Minibinder changes against a Sphingomonas DUF6916 protein

The target was a DUF6916 family protein from Sphingomonas, or possibly one domain of it. Its site spanned several strands and neighbouring loops, with exposed hydrophobic side chains among acidic and basic ones.

Target sequence: MLTVEDFTPHVGTEFVVRADDFEDRLTLVEAVASRRAPPEGLRHAFSLIFDGIRDDAMITNMIEFDHPVMGAQMMTPSAIGHSPTGGFRYEVLFN

Starting binder, 83 residues: MIKIEPKEVGKYVIYLAYNDKDEDYPGVRVYIRNEDDNTADTFNDQDMSAEELIEEVKEAVSDSPDAEEFVEFLKEFLEELER

In silico complex, binder last:
Amino acid sequence: MLTVEDFTPHVGTEFVVRADDFEDRLTLVEAVASRRAPPEGLRHAFSLIFDGIRDDAMITNMIEFDHPVMGAQMMTPSAIGHSPTGGFRYEVLFN
Amino acid sequence: MIKIEPKEVGKYVIYLAYNDKDEDYPGVRVYIRNEDDNTADTFNDQDMSAEELIEEVKEAVSDSPDAEEFVEFLKEFLEELER
Repeated sequence: MLTVEDFTPHVGTEFVVRADDFEDRLTLVEAVASRRAPPEGLRHAFSLIFDGIRDDAMITNMIEFDHPVMGAQMMTPSAIGHSPTGGFRYEVLFN
Repeated sequence: MIKIEPKEVGKYVIYLAYNDKDEDYPGVRVYIRNEDDNTADTFNDQDMSAEELIEEVKEAVSDSPDAEEFVEFLKEFLEELER
């Protein structure tokens, strides 16, 4: 089970997202826990914020994120903004 | 249709997003970042009505003197989607 603390050491690093004919490079810019405590026995919710490079295609579904240290993770990014690096800003919500 | 609106007021940074192309979360998403305590919360319309979403956001920013401004920002966003 992943927690926000698994990601905080990797803020500032790049994840590569891949599918058959698609690739983008997403920089993890924030890993932030929910303000609200979880119900007893459940994981504290958290959000990851990524900035992508590609402005000609948006990620709209679950996709593989690859990281040189954390390995491969299947995550579901949702666009919430525009990235200062040209692409989209994505949230991955763990709740 | 894709619509994205950022807003920063005081300690809060809010992203309002609508994306009917999102295969997992079509619809409205509200991301609220609190910079004072380094926390964030996300709300969406998958399991609640627009009125319930407005109330969740209002409660989430209720400690802000600018809470009404955030609520009006969200209401305007939702109204624009219905045009």

All structures and outcomes here are model predictions, and experiments might show different binding effects. Each mutant was made from the baseline, the best design up to that point. Changes refer to the binder, and target residues are identified as such.

The first mutant combined p.Tyr12Trp, p.Tyr25His and p.Thr39Ser, and came out far behind in the prediction. Tyr12 had hydrogen-bonded to target Arg35, loop residue Tyr25 had rested on target Thr76, and Thr39 had lain against target Ser34 and Arg35. No reliable binding arrangement emerged, so the cause was unclear and the starting design remained the baseline.

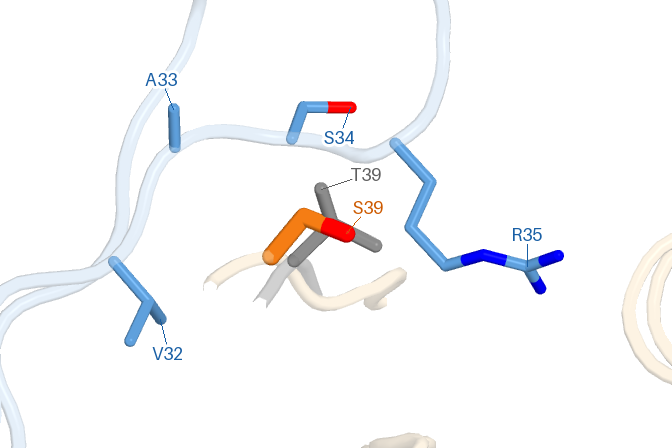
p.Thr39Ser beside target Val32, Ala33, Ser34 and Arg35, with the old side chain gray, the new one orange and target residues blue. These views use one predicted model apiece and draw its polar contacts as dashes; the text follows the consensus of the predictions, so the two can differ.

With p.Tyr15Met, p.Asn34Gly and p.Asp41Glu, the predicted effect was strongly negative. Tyr15, in the second strand, had covered target Ile80 and Gly81 and hydrogen-bonded to target Arg89, using a ring and hydroxyl that methionine lacks. Asp41 had bonded to target Ser34 and the Arg35 backbone, while Asn34 hardly made contact. The mutant could not be placed with confidence.

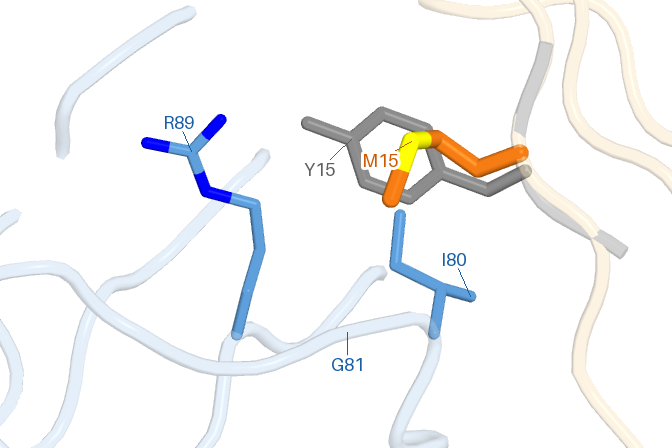
p.Tyr15Met laid onto the baseline pose, with target Ile80, Gly81 and Arg89.

A mutant carrying p.Tyr31Met, p.Ala40Phe and p.Glu59Leu badly underperformed in silico, leaving its position uncertain. Tyr31, in the third strand, had contacted target Ile49, Ile80 and Glu91, while helix residue Glu59 was peripheral. Ala40, in the fourth strand, had sat against target Val32 and paired its backbone with target Ala33, where a ring may have been too bulky.

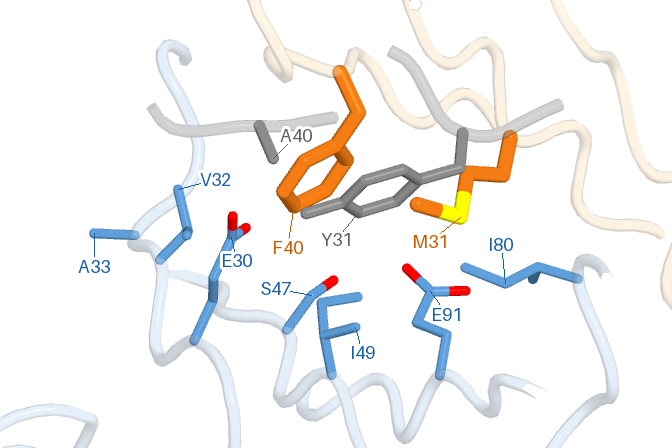
p.Tyr31Met and p.Ala40Phe among target Glu30, Val32, Ala33, Ile49, Ile80 and Glu91.

Together, p.Ala17Glu, p.Arg33Lys and p.Ala60Leu were expected to hurt greatly, and gave no dependable complex. Arg33 had formed a salt bridge with target Glu30 and leaned on target Val32. Both alanines had been marginal, though the change at 17 may have put a charge too near hydrophobic target Ile80.

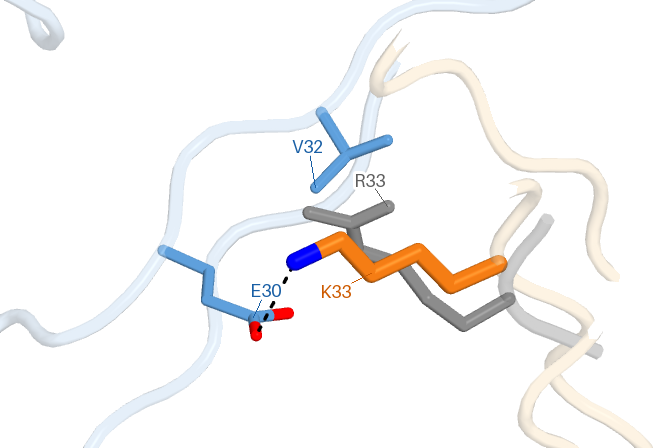
p.Arg33Lys with target Glu30 and Val32.

The set p.Glu23Arg, p.Arg29Phe and p.Ala60Leu was far inferior by the score. Arg29, in the third strand, had made a hydrogen bond to target Ser78 and a salt bridge to target Glu91, neither possible for phenylalanine. Loop residue Glu23 had contacted target Thr60 and Asn61. The new contacts could not be established.

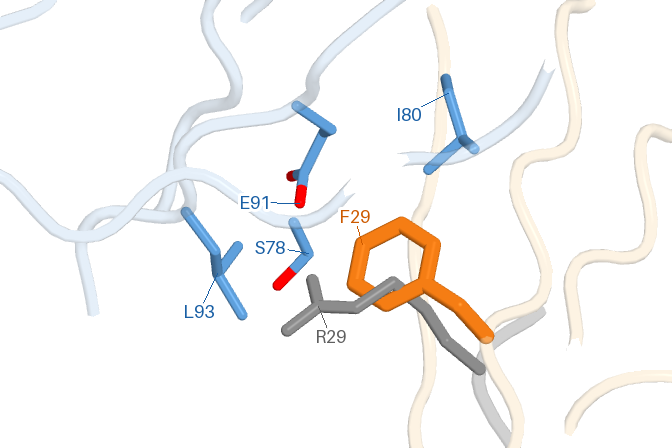
p.Arg29Phe with target Ser78, Ile80, Glu91 and Leu93.

Next came p.Tyr25Lys, p.Tyr31Phe and p.Asp41Ile, which fell far behind in the prediction and found no clear placement. Phenylalanine preserved the ring at 31, but lysine removed the one by target Thr76. Isoleucine had no polar group to offer the target's Ser34 and Arg35, a plausible further cost.

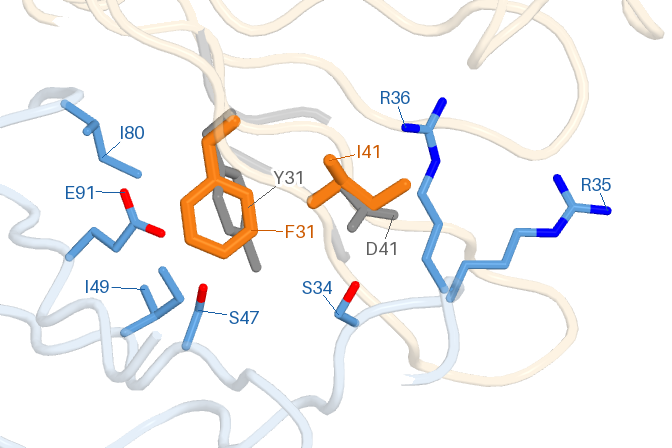
p.Tyr31Phe and p.Asp41Ile laid onto the baseline pose, near target Ser34, Arg35, Ile49, Ile80 and Glu91.

For p.Ala17Arg, p.Ala40Ser and p.Asp41Leu, the predicted effect was sharply negative, with the binding mode unresolved. The polarity of two neighbours was reversed: a hydroxyl went beside hydrophobic target Val32, and a hydrocarbon beside target Ser34. Either could have mattered, as could the long arginine near target Ile80.

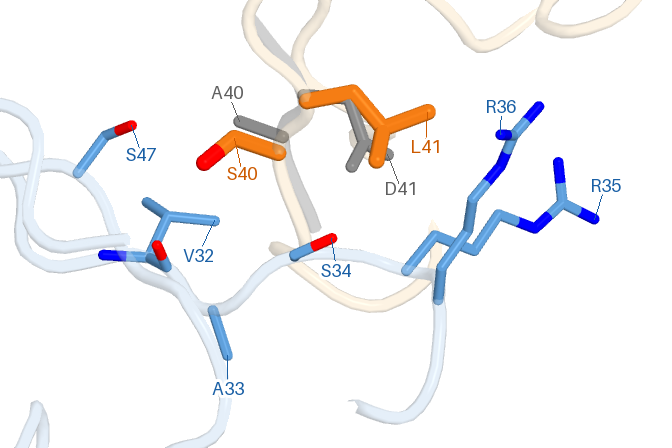
p.Ala40Ser and p.Asp41Leu laid onto the baseline pose, near target Val32, Ala33, Ser34 and Arg35.

The mutant with p.Asn19Asp, p.Tyr25Phe and p.Ala40Leu heavily underperformed in silico. Asn19 had only brushed target Met58, and position 25 kept its ring. Leucine crowding the backbone pairing with target Ala33 was one possible explanation, but there was no trustworthy structure to check.

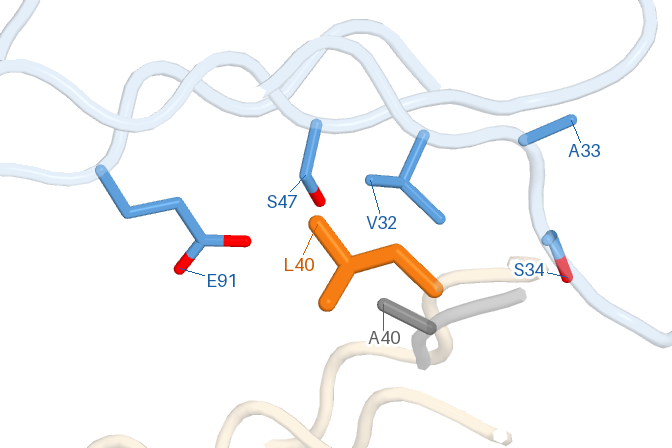
p.Ala40Leu laid onto the baseline pose, near target Val32, Ala33 and Ser34.

Combining p.Ile4Thr, p.Glu23Tyr and p.Asp41His was expected to hurt severely, and the mutant did not dock convincingly. Ile4, in the first strand, had lain on target Ile80 and Gly81, and threonine offered that patch less hydrophobic surface. The other changes put rings beside target Asn61 and Ser34, the latter replacing a hydrogen-bonding carboxylate.

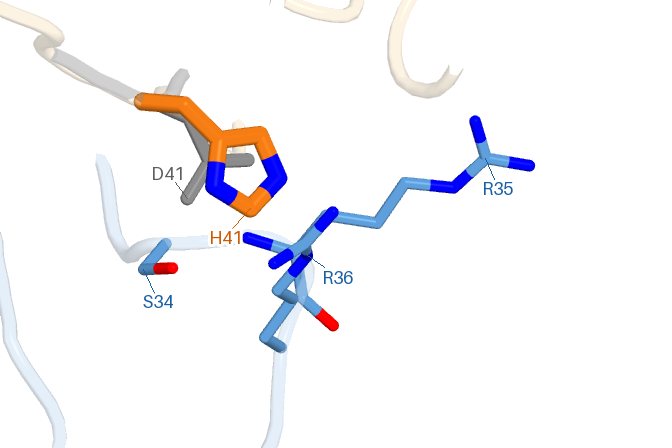
p.Asp41His laid onto the baseline pose, with target Ser34, Arg35 and Arg36.

With p.Ile4Phe, p.Lys21Glu and p.Arg33Tyr, the binder was much inferior by the score and its placement was doubtful. Position 4 grew larger over target Ile80, Lys21 reversed charge near target Thr60, and tyrosine could not reproduce the salt bridge to target Glu30. The old contacts did not single out a cause.

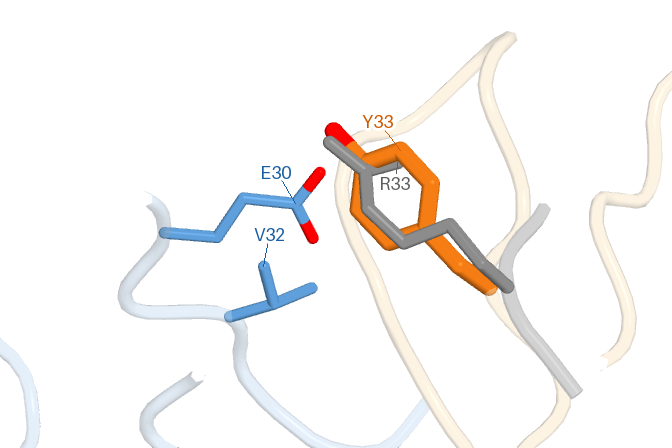
p.Arg33Tyr laid onto the baseline pose, with target Glu30 and Val32.

The changes p.Glu23Lys, p.Arg29Lys and p.Ala60Leu came out behind in the prediction. Lys29 kept arginine's bonds to target Ser78 and Glu91, and Leu60 stayed peripheral. Lys23, however, had no stable contact where glutamate had met target Thr60 and Asn61. Binder Asp22 also lost its bond to target Ser78, and binder Asp24 and Tyr25 left target Thr76, suggesting that the loop had loosened.

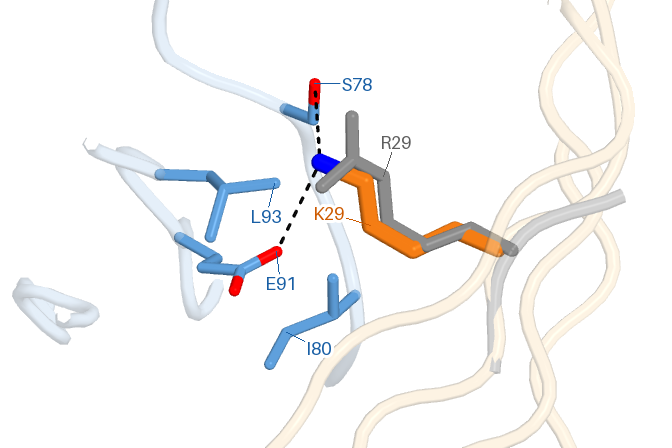
p.Arg29Lys with target Ser78, Ile80, Glu91 and Leu93.

A large negative effect was predicted for p.Tyr15Trp, p.Ala17Val and p.Glu59Thr, with no credible complex. Two neighbours on the second strand grew beside target Ile80 and may have crowded it. Tryptophan also lacked tyrosine's hydroxyl for target Arg89, while Glu59 had scarcely reached target Arg36.

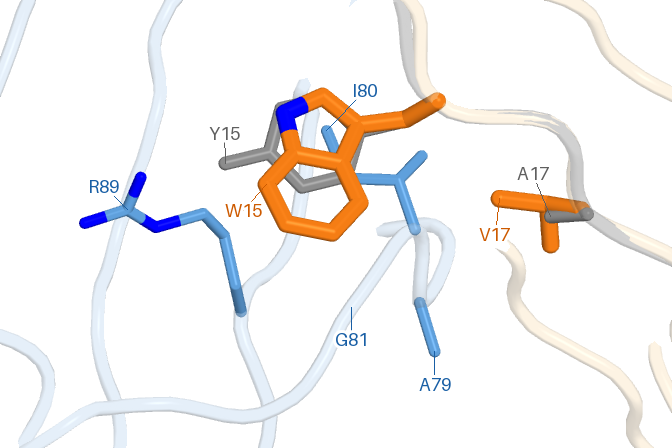
p.Tyr15Trp and p.Ala17Val laid onto the baseline pose, with target Ala79, Ile80, Gly81 and Arg89.

The mutant bearing p.Tyr31Val, p.Asn38Met and p.Thr42Lys underperformed by a wide margin in silico and could not be reliably positioned. Valine was probably too short to span target Ile49, Ile80 and Glu91. Asn38 had only grazed the target, but Thr42 had hydrogen-bonded to target Glu91 and touched target Leu93, a fit that long lysine may not have matched despite its complementary charge.

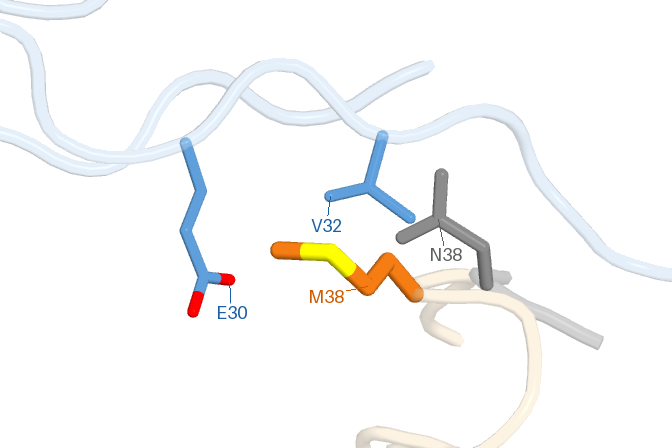
p.Asn38Met laid onto the baseline pose, with target Glu30 and Val32.

Taken together, p.Tyr12Leu, p.Arg29Phe and p.Ala60Asn were expected to hurt substantially. The first two removed polar partners of the target's Arg35, Ser78 and Glu91, whereas Ala60 had contributed little. As with the earlier Phe29 mutant, no firm binding mode appeared, consistent with a need for positive charge there.

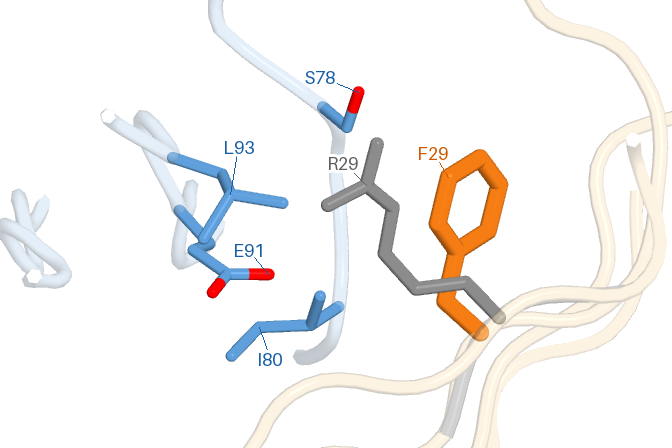
p.Arg29Phe laid onto the baseline pose, with target Ser78, Ile80, Glu91 and Leu93.

The combination of p.Glu23Asp, p.Asp41Thr and p.Thr42Pro proved far inferior by the score, its placement unsettled. Position 23 merely shortened, but the other changes replaced the partners of target Ser34 and Glu91. Proline, with no backbone NH, may also have distorted the fourth strand. The baseline was still the starting design.

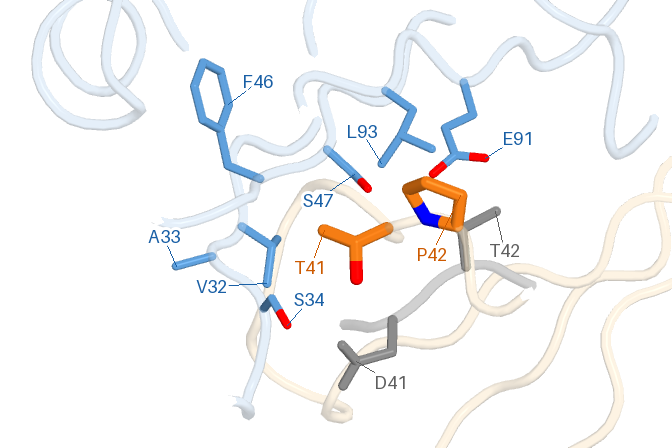
p.Thr42Pro and p.Asp41Thr laid onto the baseline pose, near target Ala33, Ser34, Glu91 and Leu93.

With p.Ile4Phe, p.Glu23Pro and p.Asp24Ala, the binder came out ahead in the prediction. Phe4 extended isoleucine's coverage of target Ile80 and Gly81 to Met58, Ala79, His82 and Phe88, and binder Ala17 settled onto target Ile80. Pro23 gave up a backbone bond to target Thr60 but lay against the target's Thr60, Asn61 and Thr76. Ala24 lost aspartate's bond to the target Met62 backbone, and binder Tyr25 left target Thr76.

Broader packing and a stiffer loop may have outweighed those losses, although Phe4 had also appeared in a much poorer mutant and could not take sole credit. All three changes entered the baseline.

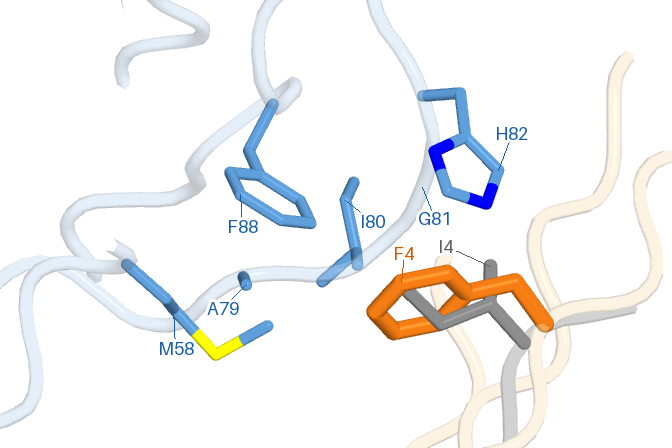
p.Ile4Phe with target Met58, Ala79, Ile80, Gly81, His82 and Phe88.

On that baseline, p.Phe4Leu, p.Leu16Lys and p.Tyr31Ala had a strongly negative predicted effect and were not kept. Leu16 had barely reached target Ile80, but both rings had packed against it, and Tyr31 had by then also bonded to target Glu30. Shrinking both probably left too little contact, though no reliable structure confirmed this.

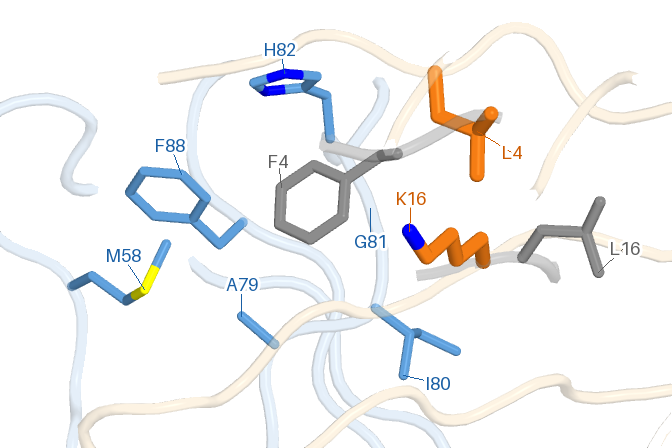
p.Phe4Leu and p.Leu16Lys laid onto the baseline pose, near target Met58, Ile80, His82 and Phe88.

The mutant with p.Tyr31Arg, p.Arg33His and p.Asn34Asp outperformed the baseline in silico. Arg31 gave up tyrosine's packing on target Ile80 but kept target Ile49, formed salt bridges with target Glu30 and Glu91, and hydrogen-bonded to target Ser47. His33 stayed on target Val32 and held target Glu30 by a hydrogen bond instead of a salt bridge. Asp34 turned a glancing contact with target Arg35 into a salt bridge. Binder Lys21 gained the contact with target Met58 that Phe4 lost. Better charge matching probably explained the gain, and all three changes were kept.

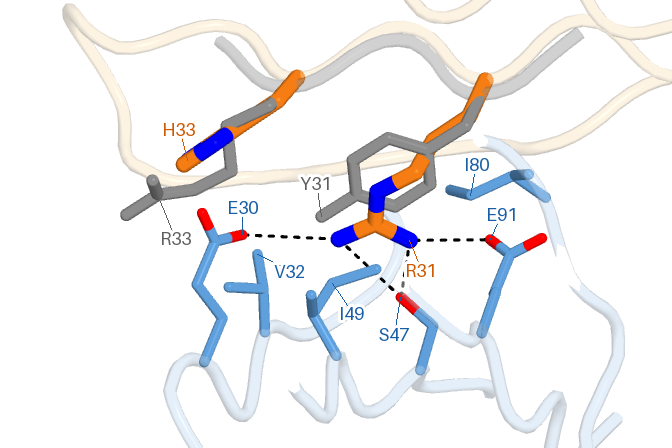
p.Tyr31Arg and p.Arg33His with target Glu30, Val32, Ser47, Ile49, Ile80 and Glu91.

That mutant was the best design overall, with a confidently predicted interface. It differed from the start by p.Ile4Phe, p.Glu23Pro, p.Asp24Ala, p.Tyr31Arg, p.Arg33His and p.Asn34Asp.

Final sequence: MIKFEPKEVGKYVIYLAYNDKDPAYPGVRVRIHDEDDNTADTFNDQDMSAEELIEEVKEAVSDSPDAEEFVEFLKEFLEELER

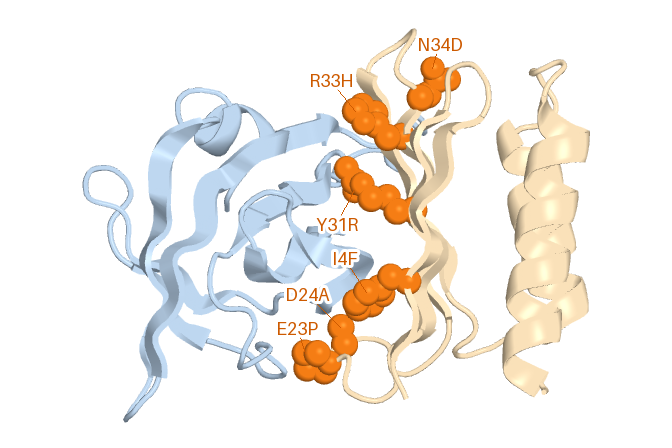
The final complex, with the target pale blue, the binder pale orange and side chains that differ from the start as orange spheres.

Since changes always came in groups, preferences at single positions remained inferences. The predictions favored covering the target's Ile80 patch with aromatic Phe4 and Tyr15 and a small Ala17, and laying Pro23 against the target's Thr60 loop. They favored long, positive side chains at 29 and 31 for target Glu91 and Glu30, supported by hydrogen bonds from His33 and Thr42, and acidic Asp34, Asp37 and Asp63 around target Arg35. Along the fourth strand they favored a small Ala40, paired with the target's backbone, and Asp41 bonded to target Ser34. On the same evidence, the things to avoid were any of the tested replacements at 15 and 40 to 42, smaller side chains at 4 and 31, charge at 17, positive charge at 23 and loss of the charge at 29.